# Designing a minibinder for a NUDIX hydrolase

The site on this NUDIX hydrolase from a Candidatus Woesearchaeota archaeon consists largely of β-strands, with aromatic and aliphatic side chains lying among charged groups and exposed backbone. A binder has to cover the nonpolar surface without leaving polar atoms cut off from water and short of a partner.

Target sequence: MENNKFGLGVIVCIFNRDFSKIFLLKRNKAKRDLNKADWGNPGGRVEWGEKLAEACVREVKEESGIDLDPKQLKLLNIKEITENPIAPTVHFLQFIYVAKIDPIEKIILNEESEEYGWFNLKELPDKTLDPKEDLIKLSIVAKKKFSEDEN

The starting design is a helical minibinder of 91 residues: MITEDEFEEGMLFVALIVMTLQRPDTPATRARLRELIPEARRWLTRLKAALEGEQADDARIRQLNRIMRFLLRAMLRVVGESTDDVDQYAV

Predicted structure:
Amino acid sequence: MENNKFGLGVIVCIFNRDFSKIFLLKRNKAKRDLNKADWGNPGGRVEWGEKLAEACVREVKEESGIDLDPKQLKLLNIKEITENPIAPTVHFLQFIYVAKIDPIEKIILNEESEEYGWFNLKELPDKTLDPKEDLIKLSIVAKKKFSEDEN
Amino acid sequence: MITEDEFEEGMLFVALIVMTLQRPDTPATRARLRELIPEARRWLTRLKAALEGEQADDARIRQLNRIMRFLLRAMLRVVGESTDDVDQYAV
Repeated sequence: MENNKFGLGVIVCIFNRDFSKIFLLKRNKAKRDLNKADWGNPGGRVEWGEKLAEACVREVKEESGIDLDPKQLKLLNIKEITENPIAPTVHFLQFIYVAKIDPIEKIILNEESEEYGWFNLKELPDKTLDPKEDLIKLSIVAKKKFSEDEN
Repeated sequence: MITEDEFEEGMLFVALIVMTLQRPDTPATRARLRELIPEARRWLTRLKAALEGEQADDARIRQLNRIMRFLLRAMLRVVGESTDDVDQYAV
């Protein structure tokens, strides 16, 4: 039986209020060696019994110390991931959330990350997990989404 | 036409299907999947109509249609039903 090889995850793309900066975490050495990328958005697997927005809040809190209210989140899209060398037979669905907050000075990292940054979208760091172009496009879509909901 | 609120509901329904498929294959799981299958078909009818109409160029709607068809096939296989008609929802 070939069912039961589904993965379910979330990422939270956190922007400042004018969408000029994005919050990224620099992954620890083990993860950098595995994924060949240094910087990524907070996120992770959805746990049993957990709603997607709850997973977002939990992962962001665990990885950065940032307290998000689920009402601050907007679900924008789903990304399919089927070519993961660690789990080549897993069909993974990653739910892409966005938030806007004022940058917080006190970040508390867990063991998965060794550094963090608020990066100007015109000066993104090298070796991002998602292509820089996709992060820039996402900021534009997110800005539009938040603007439409306010009108 | 699929509104932004409806698109969000569709994505959340996708999550529900995946969570159910991750369960062990038991009679209770199969009964739950049989409840979800008609709802997935209703979604696919709406998504197909949107893609044949004003939202033909909406990449998010197209992706949701493809994901939902994939998941409908997966559910049908678990409950032992034919997948032959799933391609009717393709655009």

All structures and binding outcomes here are computer predictions, not measurements. Each trial applies one or two swaps to the current lead, the best binder so far, and is judged against it.

## 1. M11->Y and A15->Q

With M11->Y and A15->Q, predicted affinity falls sharply. In the starting binder's first helix, M11 lies along target strand residues L75, L76, N77 and I78, while A15 meets target L52 and F95. The variant cannot be placed reliably on the target. Larger, more polar groups may fit this patch poorly, but neither swap can be blamed alone.

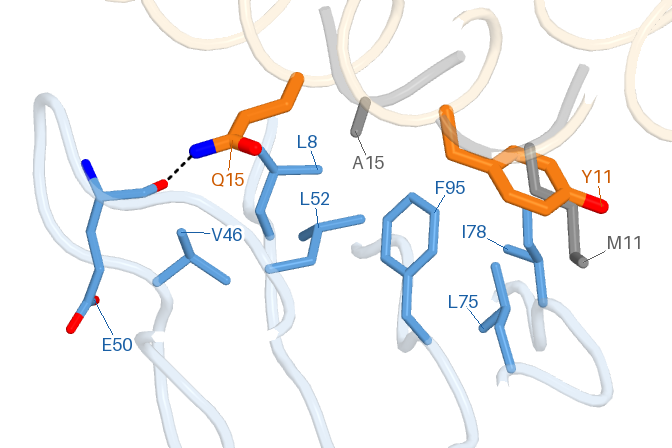
M11->Y and A15->Q near target L52, L75, I78 and F95, with old side chains gray, new ones orange and target residues blue. Only one of the repeated predictions is pictured each time, with dashes for its possible hydrogen bonds; the description keeps to bonds found in a majority of the models.

## 2. G10->A and T29->V

Swapping G10->A and T29->V improves predicted binding, and this variant becomes the current lead. Neither position has a consistent target contact before or after, although binder Q22 gains packing against target F6. Alanine favors helices more than glycine does, so a steadier first helix is plausible, but the two swaps are not tested separately.

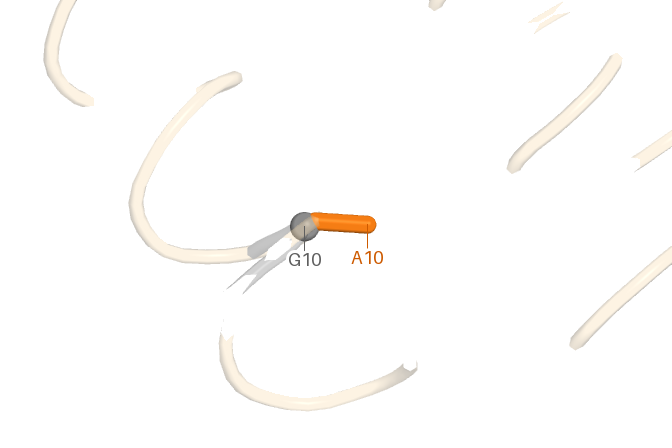
G10->A, with no target residue close enough to draw.

## 3. M11->Q and R66->Q

The modelled interaction gets much weaker with M11->Q and R66->Q. Binder Q11 still reaches target L75 and I78 but loses L76 and N77, and binder L12 slips off target L75. In the third helix, Q66 gives up the salt bridge to target E80. Poorer nonpolar packing, the lost charge pair or both could be responsible.

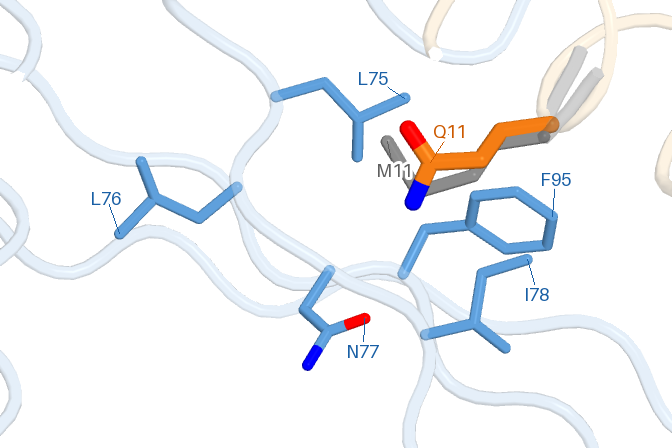
M11->Q beside target L75, L76, N77, I78 and F95.

## 4. A15->I and F70->Q

Together, A15->I and F70->Q are predicted to destabilize the complex severely. In the current lead, A15 sits against target L52 and F95, and binder F70 against target F6 and H91. No dependable bound arrangement emerges for the variant, so crowding by the branched isoleucine and loss of the aromatic ring remain only possible explanations.

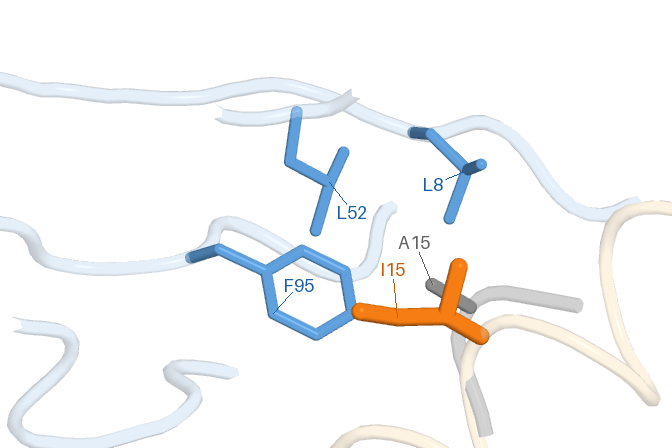
A15->I with target L8, L52 and F95.

## 5. A28->E

A28->E leaves predicted binding essentially unchanged and is not kept. Neither side chain at this position in the binder's second helix engages the target, so the added charge probably faces solvent.

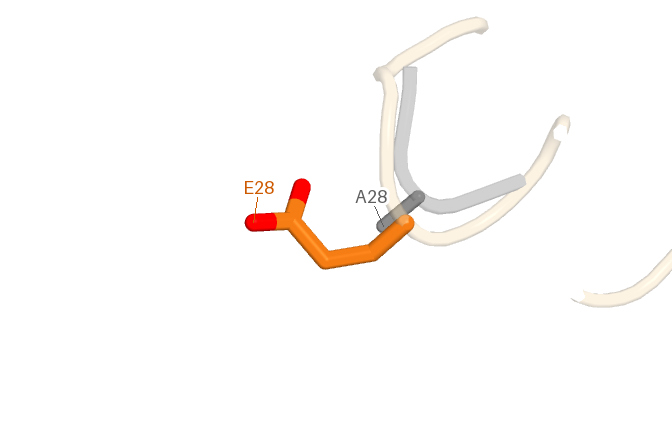
A28->E, with no target residue near enough to show.

## 6. E8->K

Predicted affinity falls with E8->K. Binder E8, in the first helix, only grazes target L75, and K8 holds no lasting contact. The contacts do little to explain the loss, though reversing the charge may have longer-range electrostatic effects.

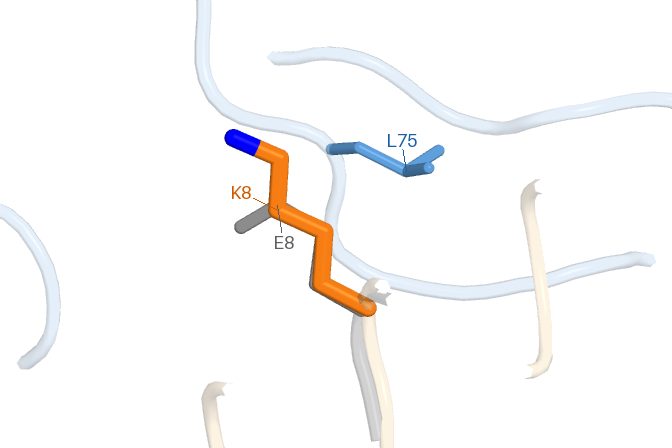
E8->K near target L75.

## 7. Q63->F

Q63->F greatly reduces predicted binding. From the binder's third helix, Q63 hydrogen-bonds to the backbone of target I78. Phenylalanine rests against target I78 and E80 instead, while binder I67 loses its contacts with both. The ring cannot replace the hydrogen bond and appears to displace existing packing.

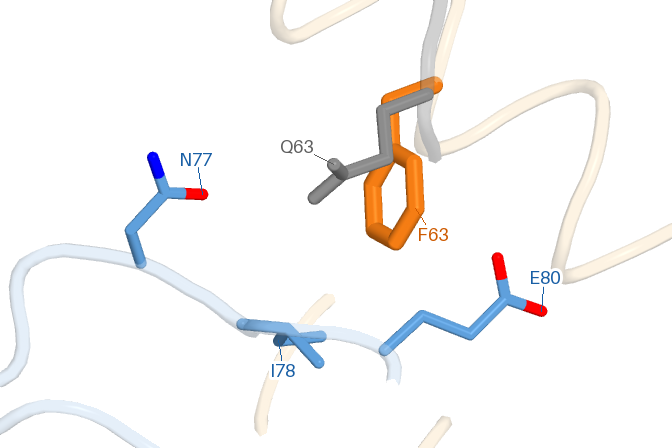
Q63->F beside target N77, I78 and E80.

## 8. M11->T

After M11->T, the modelled interaction is far weaker. Threonine contacts target L75, I78 and F95 but no longer reaches L76 or N77. Binder L12 and V14 also lose target L75 and F95, respectively. New contacts elsewhere, including a hydrogen bond from binder R60 to the target L76 backbone, do not compensate. A short, polar side chain seems a poor substitute for methionine's nonpolar reach.

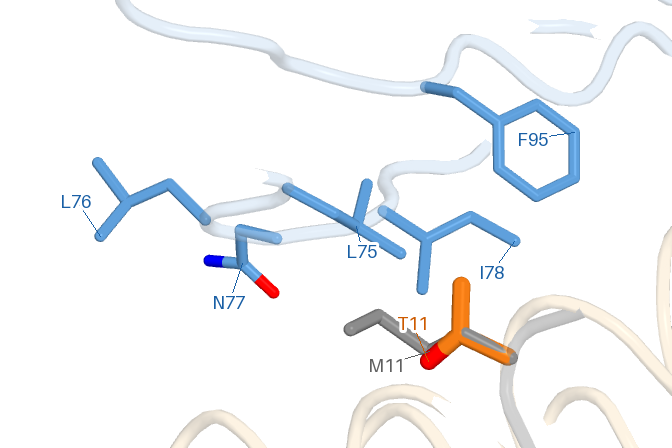
M11->T with target L75, L76, N77, I78 and F95.

## 9. L12->I and L71->I

Predicted binding holds about level with L12->I and L71->I, and the current lead stays. Binder I12 merely brushes target L75, and position 71 loses its contact with target F6. Binder V18 gains a contact with that ring, which may offset the losses.

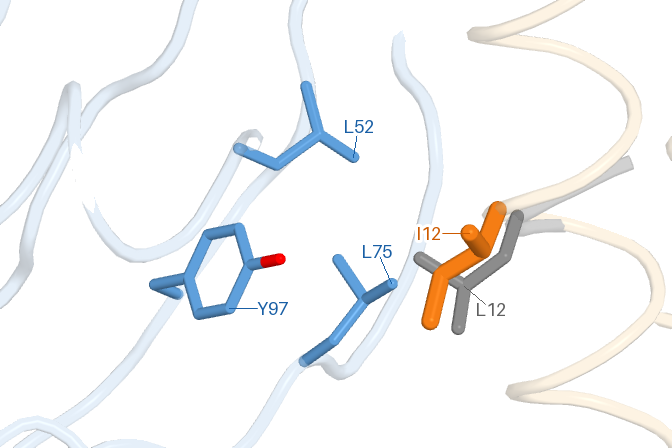
L12->I near target L52, L75 and Y97.

## 10. V18->S

V18->S is predicted to destabilize the complex. Valine in the binder's first helix nestles against target L8, whereas serine only skims target G7, L8 and L93. Binder Q22 also loses its hydrogen bond to the target F6 backbone. The small hydroxyl side chain probably leaves this nonpolar patch underfilled.

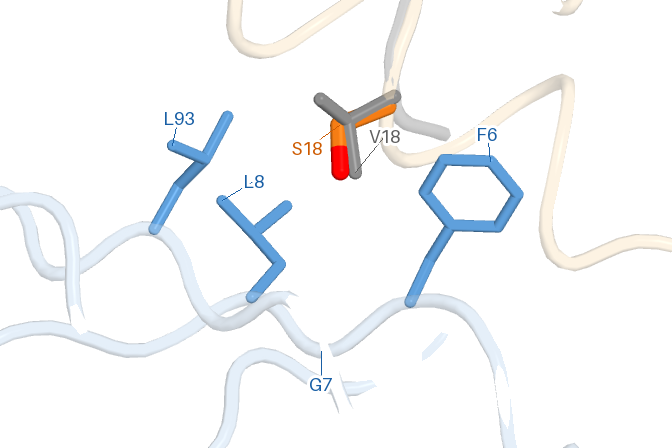
V18->S among target F6, G7, L8 and L93.

## 11. L12->I

On its own, L12->I makes no appreciable difference to predicted affinity and is not carried forward. Contact with target L75 again becomes marginal, suggesting that close packing from binder position 12 is dispensable.

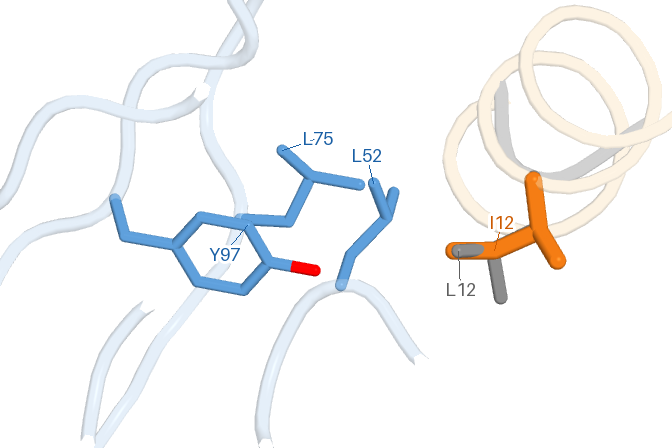
L12->I alongside target L52, L75 and Y97.

## 12. A15->Y and M19->K

Combining A15->Y and M19->K reduces predicted binding. Binder Y15 retains target L52 and F95, adds L8 and hydrogen-bonds to the target E50 backbone. However, binder K19 keeps little of methionine's contact with target L8, and binder V14 loses target F95. The cost may come from tyrosine's bulk or from placing a charge beside a leucine.

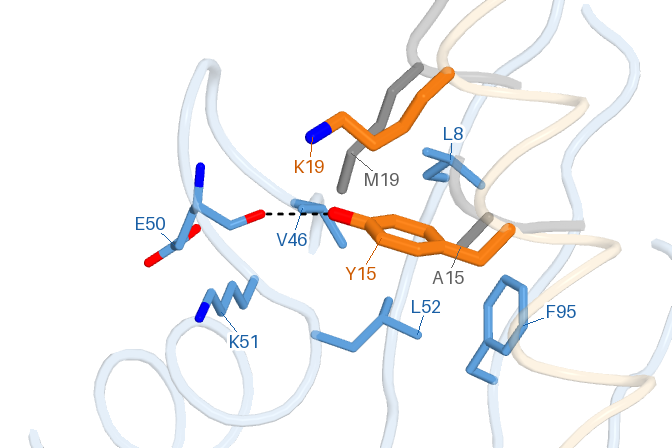
A15->Y and M19->K near target L8, E50, L52 and F95.

## 13. A15->E and Q22->P

With A15->E and Q22->P, predicted affinity falls steeply. Binder E15 keeps target L52 but loses F95, bringing charge to a nonpolar surface. Binder P22 still touches target F6 but lacks the hydrogen bond to its backbone, and proline may distort the helix. Either swap could account for the result.

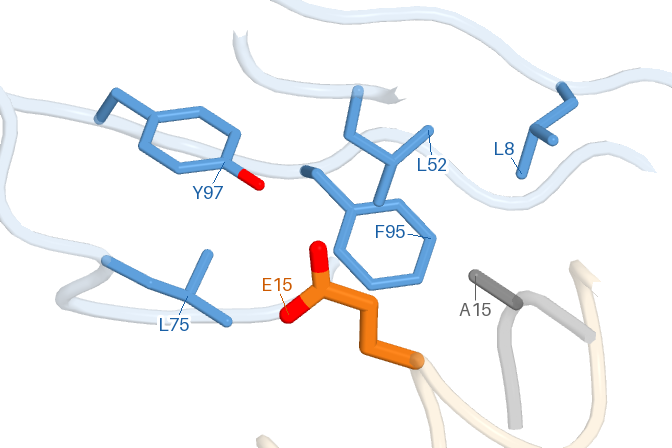
A15->E with target L8, L52, L75, F95 and Y97.

## 14. M11->F and A74->V

M11->F with A74->V makes the modelled interaction much weaker. Binder F11 meets the same target residues as methionine, and V74, in the third helix, still meets target F6, so their direct contacts do not explain the drop. Binder V14 loses target F95, hinting that added bulk shifts the fit.

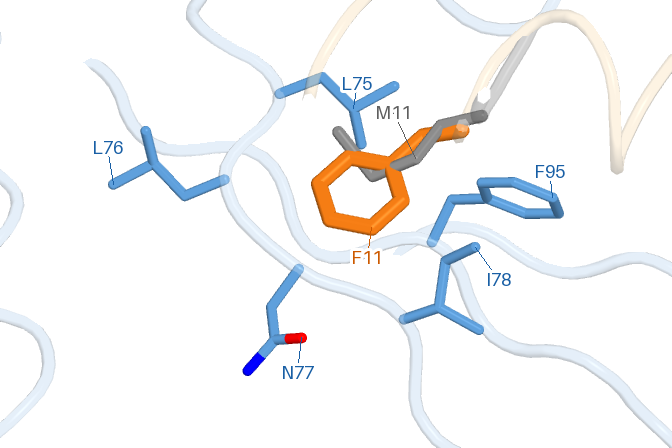
M11->F against target L75, L76, N77, I78 and F95.

## 15. F70->K

Predicted affinity rises with F70->K, which joins the current lead. Lysine keeps the contact with target H91 but releases target F6. That ring gains packing from binder V18 and loses it from binder Q22, whose hydrogen bond survives. Lysine's methylene chain may provide enough packing while its charge complements nearby acidic target residues, although it forms no salt bridge here.

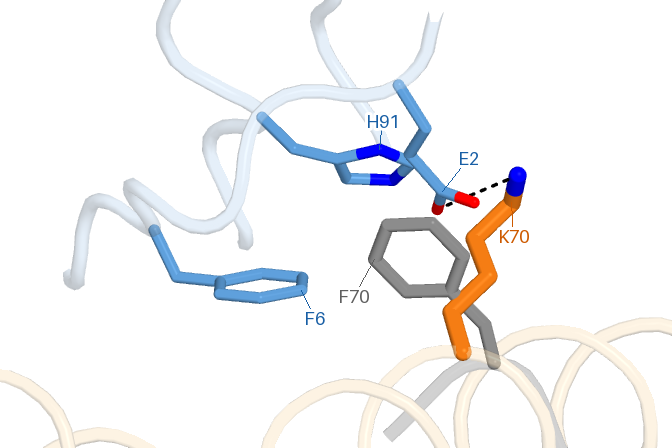
F70->K near target E2, F6 and H91.

## 16. R66->N

Predicted binding is about the same after R66->N, so arginine stays. Asparagine loses the salt bridge to target E80, but binder K70 takes it over, a likely compensation. Because trial 3 lacks K70, this result does not show that losing R66 is harmless there.

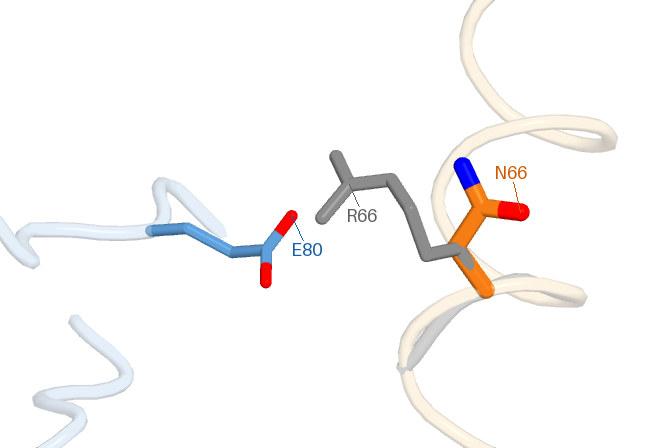
R66->N beside target E80.

## 17. A74->S

A74->S leaves the modelled interaction much as it is and is not adopted. Binder A74 now only brushes target N4 and F6, and serine likewise grazes F6. This peripheral position apparently tolerates a small polar group.

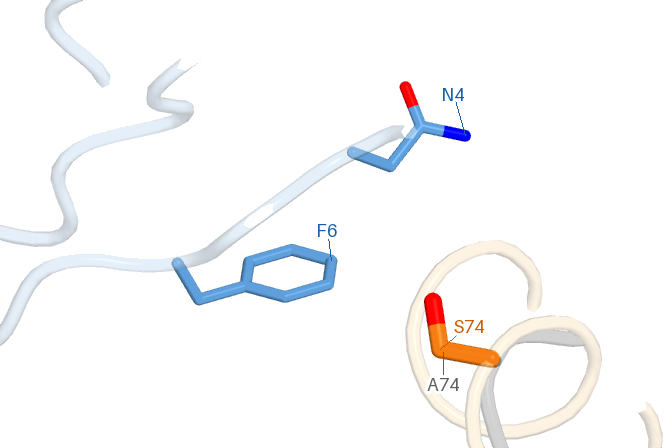
A74->S near target N4 and F6.

## The resulting design

The best design comes from trial 15 and carries G10->A, T29->V and F70->K. Its predicted binding is improved over the start, and its interface is modelled with confidence.

Final sequence: MITEDEFEEAMLFVALIVMTLQRPDTPAVRARLRELIPEARRWLTRLKAALEGEQADDARIRQLNRIMRKLLRAMLRVVGESTDDVDQYAV

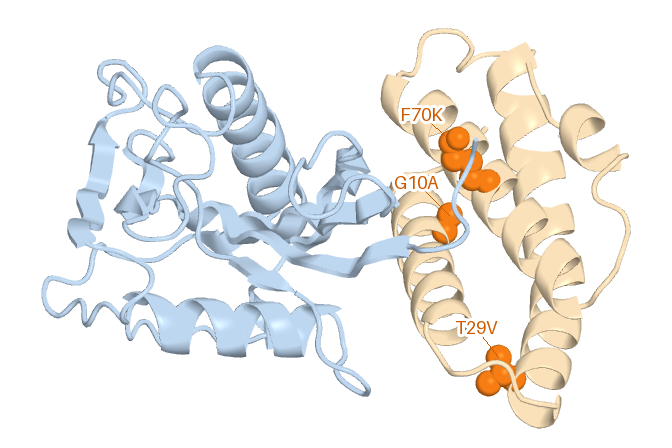
The final complex, with the target pale blue, the binder pale orange and side chains that differ from the start as orange spheres.

## What this target wants from a binder

The predictions favor a closely fitted nonpolar face on the binder's first helix: M11 along target L75 to I78, V14 and A15 against target F95, and V18 against target F6 and L8. Flexible methionine looks best at position 11, where every variant loses much predicted affinity, although only threonine is tested alone. Small alanine is the safest choice at 15, with the caveat that its replacements all accompany other swaps.

Around that face, the favored design keeps two glutamines, Q22 and Q63, hydrogen-bonded to the target backbone at F6 and I78. It also offers target E80 a positive partner, and lysine is preferred to phenylalanine at binder position 70. Binder A10 and V29 help as a pair without steady target contact, while positions 12, 28, 71 and 74 allow some latitude.

The predictions argue against serine at binder position 18, charge reversal at 8 and trading the hydrogen bond at 63 for aromatic packing. They also suggest caution with added bulk or polarity at 11 and 15.